Antibody replacements against a staphylococcal acetyltransferase

Target sequence: MEITMPKLGESVHEGTIEQWLVSVGDHIDEYEPLCEVITDKVTAEVPSTISGTITEILVEAGQTVAIDTIICKIETADEKTNETTEEIQAKVDEHTQKSTKKASATVEQTSNC

Starting antibody, heavy and light variable domains: VH: QVQLVESGGGVVQPGRSLRLSCAASGFTFSDYNMHWVRQAPGKGLEWVAVILKDGTMAYSVDSVKGRFTISRDNSKNTLFLQMNSLRAEDTAVYYCAKQFKHKGSPPYLDVWGQGTTVTVSS VL: QSVLTQPPSVSAAPGQKVTISCSGSSSNLRYLGVSWYQQLPGTAPKLLIYDNNKRPSGIPDRFSGSKSGTSTTLGITGLQTGDEADYYCGTWLHTSNSYVFGGGTKLTVL

The two are predicted to dock like this:
């Protein structure tokens, strides 16, 4: 899912990423802040609209972009539909059980390739 | 108390492989992203690679992509760098470094090992 | 084409003050968190300053960092002969998922 630079006021046409609060690979919950944005009129946090994993950051801190510019991408397990269903389901199951699988995973070194 | 100890360096011919290890102690290894940084003789620091704390994602400098693979074994508190197709320009001291990162904070490299030397004769 | 530019060398007498600059190749450096690393001769780098101006525990307050516009500066007061080292700035680049260092500055204490 693509996250865009939000409109922060009626006369605001662009915003500057002040700081990223996440990095690629971080898990984010819905409503958690992704970054801080500054305009001529306001400073605001941009919350996530979904839960998932940050897969790309497209705008560096200090860059100014127009409203509705894509600034990052967040992927849930369901958004991996372009991969095979078995591979996607295995990733989701492994990720969901990562702490448990790390404790017991050495026996499950299987060649799924 | 926090300690990183690299090993696996040596002298090799171009085109050969080496695997570097970094043994970590004094902290919860699986809580932190880990980096490799190298320094050619008489030159500055060059970042090489990072692996995320859970091992799910890794990134590297373009000059080593396809040749170097960073990995970790959190059950053994060990970071690795597999270096394939070595070139003369890979000759350097290789440092293991620990990232410090809190939510909302920029990452930085707070603890470094003493390095292991890789020499690729040309 | 280094993202971060430092002077190659600086020098000052013991007891004096020196500053070392770190500039971005783009104007965006002022929004990035810059860290400073000291490398004494024959040793590994050591963190001095993080997030532009913050000192980790154990770093004396004669080491300072500041940011002004597109430039970040390491300041060292009360220079000692033991401060003779190479100094590197570094920052994380979110879009390329990489850490970058400046070219380094050799400090000579005369």
């Amino acid at each position: 899912m693509e996250i865009t630079m939000p409109k922060l006021g009626e006369s605001v046409h662009e915003g500057t990423i002040e700081q990223w609060l996440v990095s690629v690979g971080d898990h984010i919950d819905e409503y958690e802040p992704l970054c801080e944005v500054i305009t001529d009129k306001v400073t605001a946090e941009v919350p996530s609209t979904i839960s998932g994993t940050i897969t790309e950051i497209l705008v560096e801190a200090g860059q100014t972009v127009a409203i509705d510019t894509i600034i990052c991408k967040i992927e849930t397990a369901d958004e991996k539909t372009n991969e095979t269903t078995e591979e996607i389901q295995a990733k989701v199951d492994e990720h969901t059980q990562k702490s448990t699988k790390k404790a017991s995973a050495t026996v499950e070194q299987t060649s799924n390739c | 108390q926090v300690q990183l100890v690299e090993s696996g360096g040596g002298v090799v011919q171009p085109g050969r492989s080496l695997r570097l290890s970094c043994a970590a102690s004094g902290f919860t290894f699986s809580d932190y992203n880990m980096h490799w940084v190298r320094q050619a003789p008489g030159k500055g620091l060059e970042w090489v690679a990072v692996i995320l704390k859970d091992g799910t994602m890794a990134y590297s400098v373009d000059s080593v992509k396809g040749r170097f693979t960073i990995s970790r074994d959190n059950s053994k508190n060990t970071l690795f760098l597999q270096m394939n197709s070595l070139r003369a320009e890979d000759t350097a001291v290789y440092y293991c470094a620990k990232q410090f990162k809190h939510k909302g904070s920029p990452p930085y490299l707070d603890v470094w090992g003493q390095g292991t030397t890789v020499t690729v004769s040309s | 084409q280094s993202v971060l530019t430092q002077p190659p060398s600086v020098s000052a007498a013991p007891g004096q003050k020196v500053t070392i600059s770190c500039s971005g190749s783009s104007s965006n450096l002022r929004y990035l968190g810059v860290s400073w690393y000291q490398q004494l001769p024959g040793t590994a780098p050591k963190l001095l300053i993080y997030d532009n101006n913050k000192r980790p525990s154990g770093i004396p307050d004669r080491f300072s960092g500041s940011k002004s516009g597109t430039s970040t500066t390491l300041g060292i007061t009360g220079l000692q002969t033991g401060d003779e080292a190479d100094y590197y700035c570094g920052t994380w680049l979110h879009t390329s998922n990489s850490y970058v260092f400046g070219g380094g500055t050799k400090l000579t204490v005369l």

The target is the dihydrolipoyllysine-residue acetyltransferase component of the Staphylococcus pyruvate dehydrogenase complex, possibly just one domain of it. Numbering runs sequentially along each chain. All structures and binding outcomes here are computational predictions, with no experimental measurements behind them.

The site spans strands and loops, mixing nonpolar target residues such as W20, V24 and I57 with acidic ones. At the start, heavy K101 and K103 form salt bridges with target D26 and E32. Light Y31, in CDR-L1, lies against target E18, A61 and G62, while light H94, T95 and N97 make contact from CDR-L3. Each design is compared with the incumbent, the best one so far.

Applied to the starting antibody, light W92N is predicted to be binding-neutral. This CDR-L3 tryptophan only grazes target S23 and E60, and asparagine still brushes S23 in a shifted pose. The large ring apparently contributes little, and the incumbent stays.

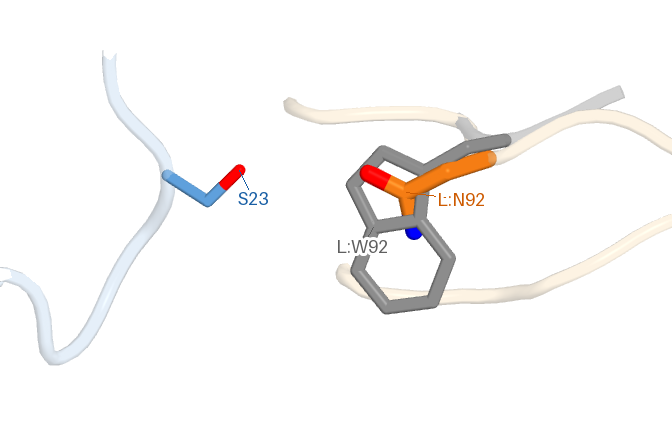
Light W92N is shown near target S23, with the old side chain gray, the new one orange and the target blue. Dashes in these pictures mark polar contacts in a single prediction; only those that persist from model to model count as bonds in the text.

For heavy K53Y with light H94F, the computed verdict is weaker binding. Heavy K53, in CDR-H2, has no lasting target contact, whereas light H94 rests on target W20 and I57 and makes a backbone hydrogen bond to E60. The design has no reliable pose, and this comparison cannot assign blame to either replacement.

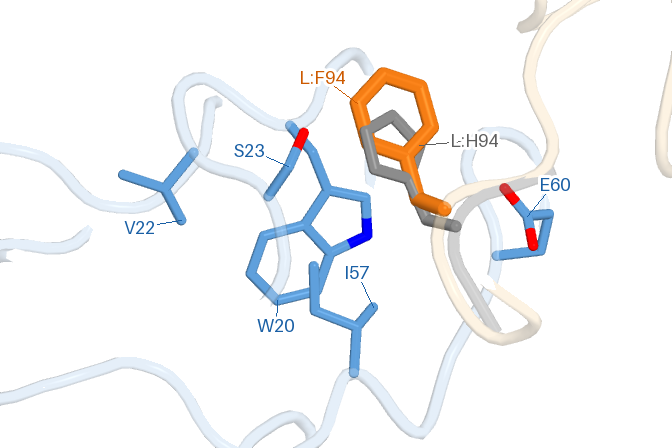
Light H94F is overlaid on the earlier pose beside target W20, V22, S23, I57 and E60.

Introduce heavy L52V and you get essentially no shift in predicted binding. In CDR-H2, valine settles against target V24 and G25, which leucine only skims, but light N97 loses its contact with V24. The gain and loss may cancel, and leucine stays.

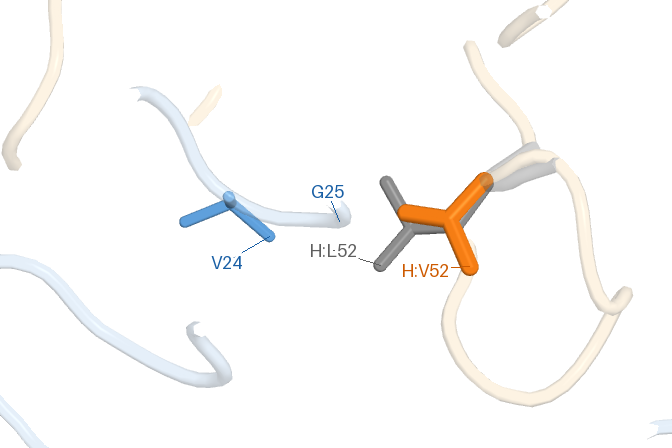
Heavy L52V appears with target V24 and G25, the old binder overlaid on the new pose.

Under heavy F100R with light N97S, modelled binding is about the same. Neither phenylalanine nor arginine at this CDR-H3 position engages the target steadily. Light N97 rests against target V24, and the shorter serine scarcely reaches it, suggesting that contact is dispensable. Neither replacement is kept.

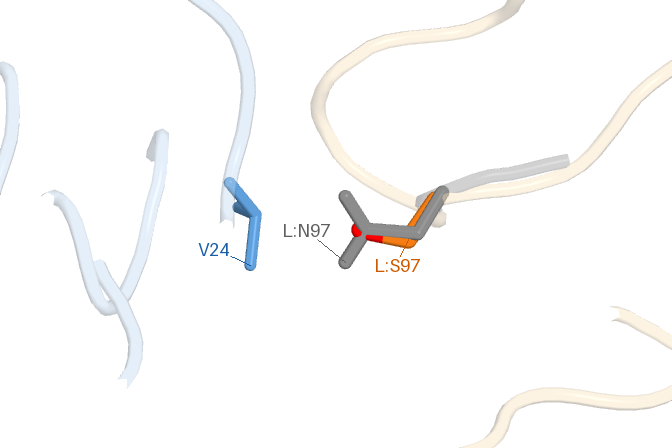
Light N97S is shown beside target V24.

The expectation for light T95S is that it greatly weakens binding. Threonine nestles against target I57, L58, V59 and E60, hydrogen bonding to E60 through both backbone and side chain. Serine retains the hydroxyl but lacks the methyl group, which probably supplies packing and helps orient that hydroxyl. With no dependable pose for the design, this remains an inference.

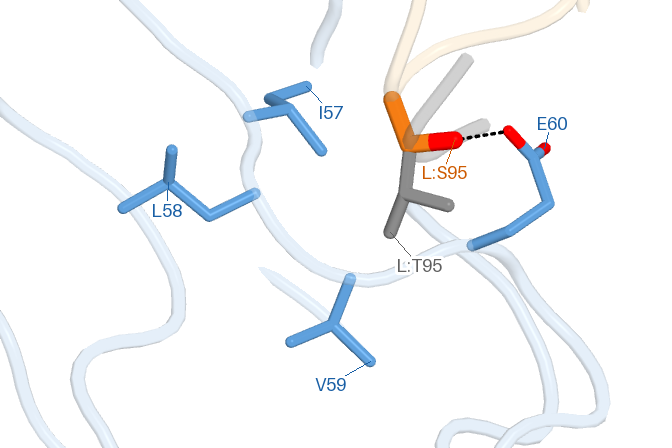
Light T95S is shown with target I57, L58, V59 and E60.

Applied to the incumbent, heavy P106S is computed to be neutral for binding. Neither residue holds a target contact from this CDR-H3 position. Although the pose moves, proline's rigidity seems unnecessary here, and the incumbent stands.

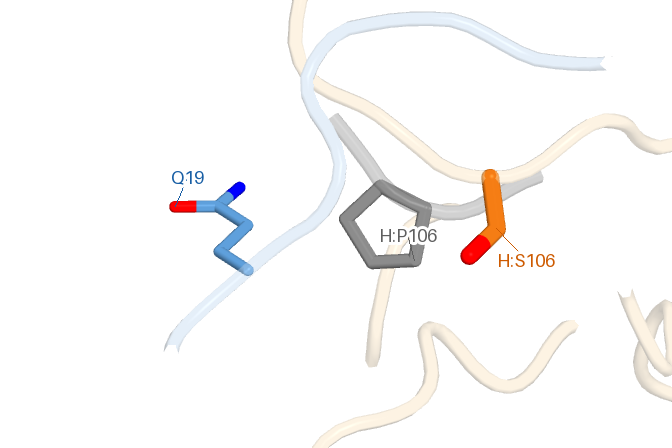
Heavy P106S is shown near target Q19.

For light Y31Q with light H94E, the predicted verdict is a large loss of binding. Two rings disappear, one from target E18, A61 and G62, the other from target W20 and I57. Glutamate also brings negative charge near target E60, which could repel it. The design cannot be placed reliably, and the two effects cannot be separated.

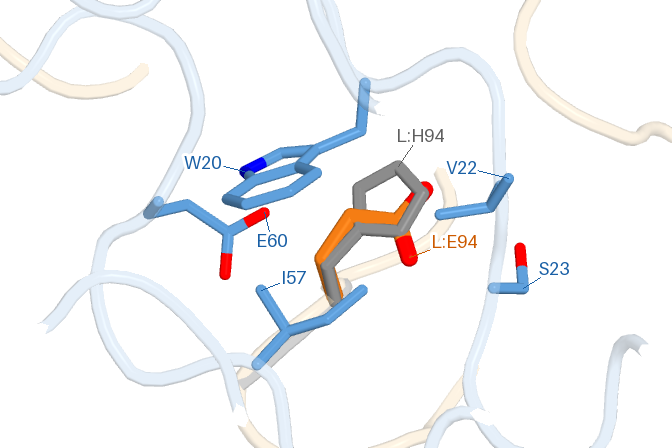
Light H94E is overlaid on the earlier pose among target W20, V22, S23, I57 and E60.

Introduce light H94I and the result is a steep decline in predicted binding. No trustworthy pose emerges. Histidine presents a flat ring to target W20 and I57, so the result with branched isoleucine suggests that hydrophobicity alone is insufficient and shape matters.

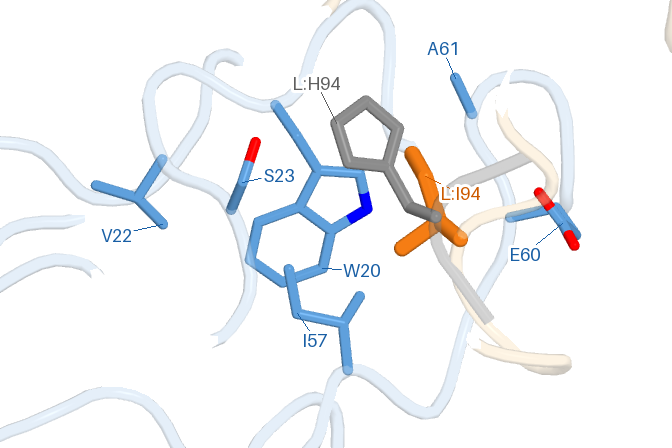
Light H94I is shown with target W20, V22, S23, I57, E60 and A61.

Under light N97S alone, computed binding is essentially unaffected. Contact with target V24 again fades, while the shifted pose lets heavy K101 hydrogen bond to the backbone of target L21. A small polar residue seems adequate at light 97, but serine is not carried forward.

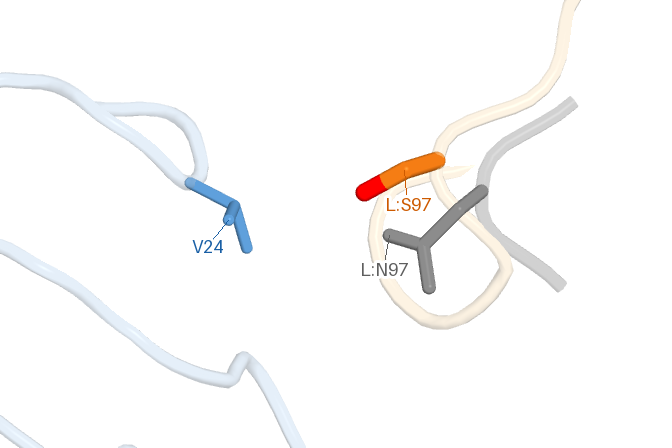
Light N97S appears beside target V24, the old binder overlaid on the new pose.

The prediction for light H94F alone is that it strengthens binding. Phenylalanine preserves the contacts with target W20 and I57 and the backbone bond to E60, and adds S23 as the pose adjusts. A larger, less polar ring plausibly covers this patch better. This design becomes the incumbent, and it suggests that the earlier pair suffered from heavy K53Y, alone or in combination.

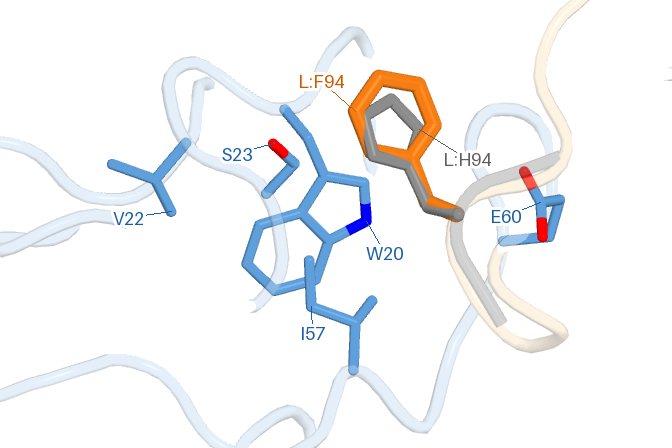
Light H94F is shown among target W20, V22, S23, I57 and E60.

Applied to this incumbent, light N97M strongly disfavors predicted binding. Asparagine sits against target V24, but the methionine design yields no convincing pose. Since serine was tolerated, a long nonpolar side chain may crowd the interface or disturb CDR-L3.

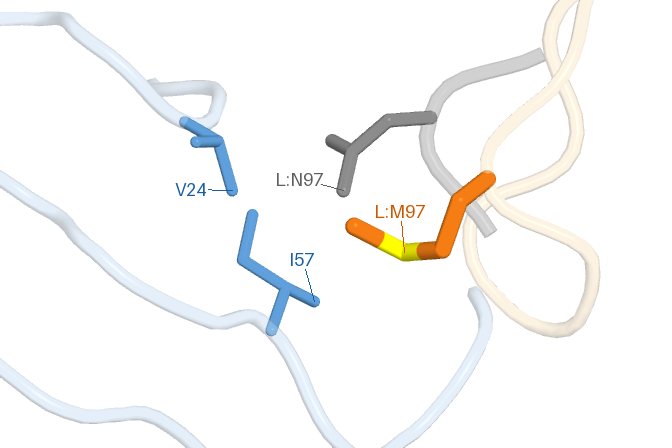
Light N97M is overlaid on the earlier pose near target V24 and I57.

For light W92F, the computed verdict is stronger binding. Phenylalanine lies against target S23, which tryptophan barely reaches. The smaller ring may fit more closely while offering a surface that asparagine lacks. The new pose gives up the heavy K101 salt bridge to target D26 and the light N97 contact with target V24, so contacts explain the gain only partly. Light F92 joins F94 in the incumbent.

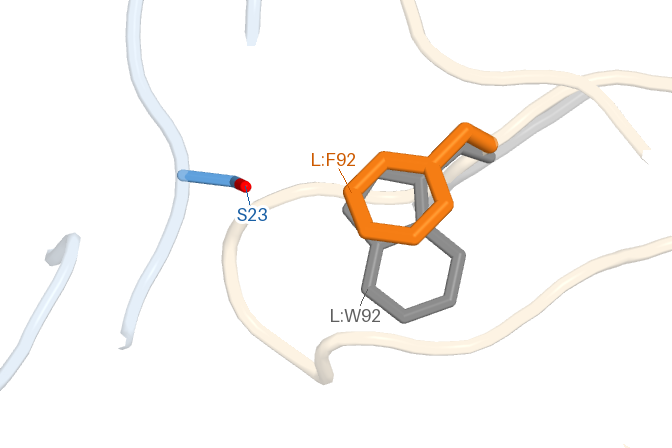
Light W92F appears beside target S23, the old binder overlaid on the new pose.

Introduce light Y31L and you get little change in modelled binding. Tyrosine now covers target T16, E18, A61 and G62, whereas leucine holds no steady contact. Light R30 comes to rest on target G62 and may compensate. Tyrosine stays, though its broad contact appears replaceable.

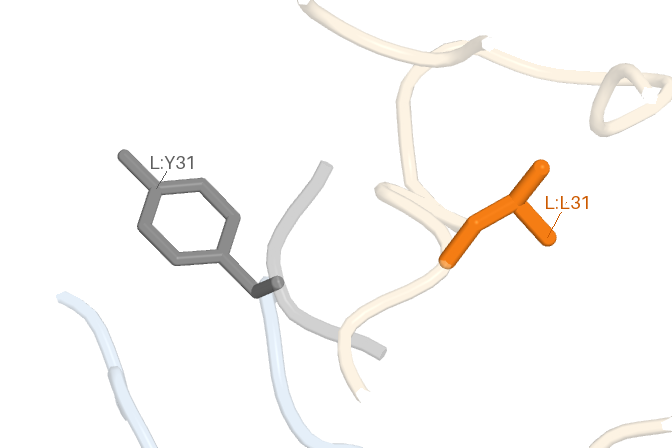
Light Y31L appears with the old binder overlaid on the new pose and no target residue close enough to draw.

Under light F94P, predicted binding is far worse. The incumbent's phenylalanine touches target W20, V22, S23 and I57, with its backbone bonded to E60. Proline removes the aromatic ring, restricts the backbone and lacks an amide hydrogen. Any of these could matter, and there is no reliable pose to distinguish them.

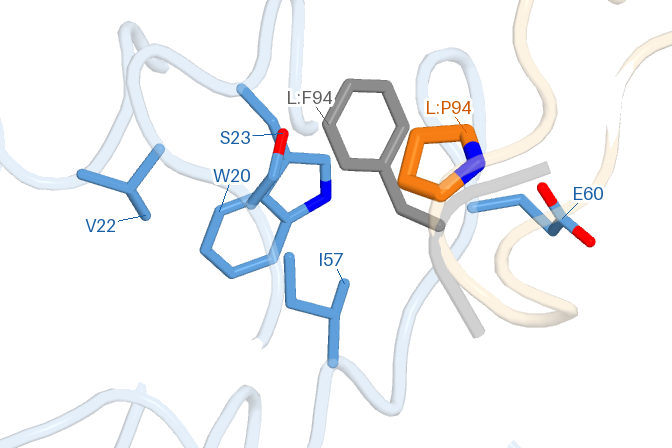
Light F94P is shown with target W20, V22, S23, I57 and E60.

The expectation for heavy S105G with light G33A is that the pair strengthens binding. Neither position, in CDR-H3 and CDR-L1 respectively, steadily touches the target before or after. In the shifted pose, heavy K101 trades a hydrogen bond to the backbone of target L21 for its salt bridge with D26. Adding one glycine and removing another may alter loop shape, but neither replacement can be credited alone. Both enter the incumbent.

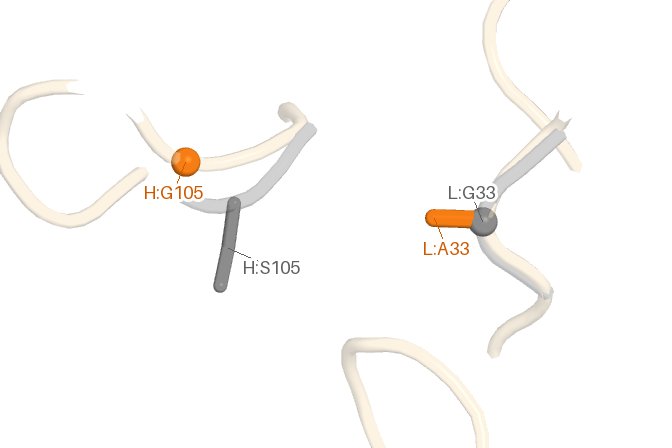
Heavy S105G and light G33A appear with the old binder overlaid on the new pose and no target residue close enough to draw.

Applied to the incumbent, heavy F100R with light F94I strongly disfavors computed binding. Heavy 100 still makes no lasting contact. Isoleucine retains target W20, I57 and the backbone bond to E60, and leans on E60, but loses V22 and S23. Light F92 also leaves target S23, and light T95 leaves target I57. Earlier designs make the missing ring at light 94 the likelier cause, although this pair does not isolate it.

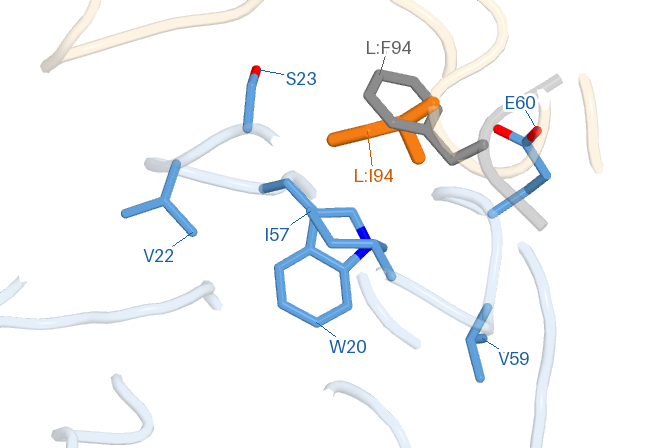
Light F94I is shown among target W20, V22, S23, I57, V59 and E60.

For heavy K101M, the predicted verdict is weaker binding. Methionine lies against target L21 and V22 but cannot form lysine's salt bridge with D26. That packing, even with a new contact between light L32 and target E60, apparently fails to repay the lost charge pair. Lysine stays.

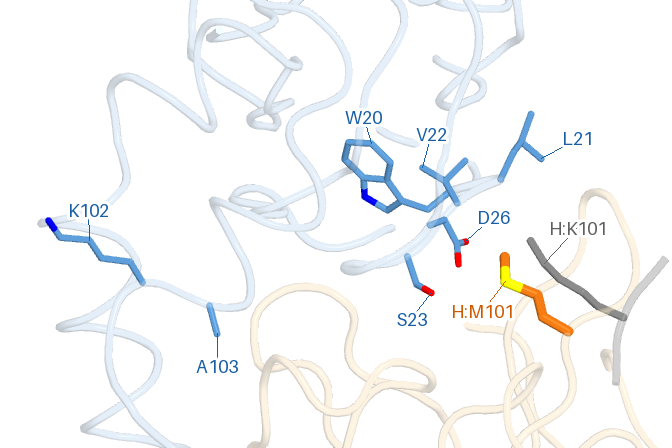
Heavy K101M is shown with target residues including W20, L21, V22, S23 and D26.

The best design overall carries light G33A, W92F and H94F with heavy S105G. It has a confidently modelled interface and is predicted to bind far better than the start.

Its sequences are: VH: QVQLVESGGGVVQPGRSLRLSCAASGFTFSDYNMHWVRQAPGKGLEWVAVILKDGTMAYSVDSVKGRFTISRDNSKNTLFLQMNSLRAEDTAVYYCAKQFKHKGGPPYLDVWGQGTTVTVSS VL: QSVLTQPPSVSAAPGQKVTISCSGSSSNLRYLAVSWYQQLPGTAPKLLIYDNNKRPSGIPDRFSGSKSGTSTTLGITGLQTGDEADYYCGTFLFTSNSYVFGGGTKLTVL

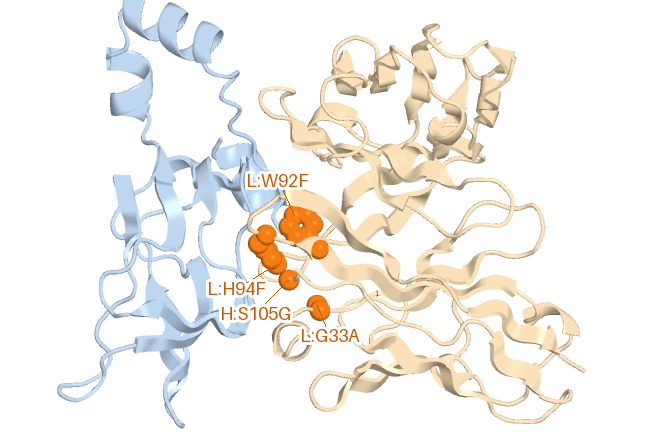
The whole final complex shows the target in pale blue and the antibody in pale orange, with side chains that differ from the start as orange spheres.

The predictions favor an interface centred on CDR-L3. Light 94 does best with a flat, nonpolar ring against target W20, V22, S23 and I57, and light 95 with threonine packed along target residues 57 to 60, both positions hydrogen bonding to E60. Phenylalanine is preferred at light 92, beside target S23, and lysine at heavy 101, opposite target D26. Heavy G105 and light A33 are favored as a pair, probably indirectly. Heavy L52 and light Y31 add contacts but each tolerates an aliphatic replacement. The predictions argue against isoleucine or proline at light 94, serine at light 95, and methionine at light 97 or heavy 101, and less certainly against glutamate at light 94 or tyrosine at heavy 53.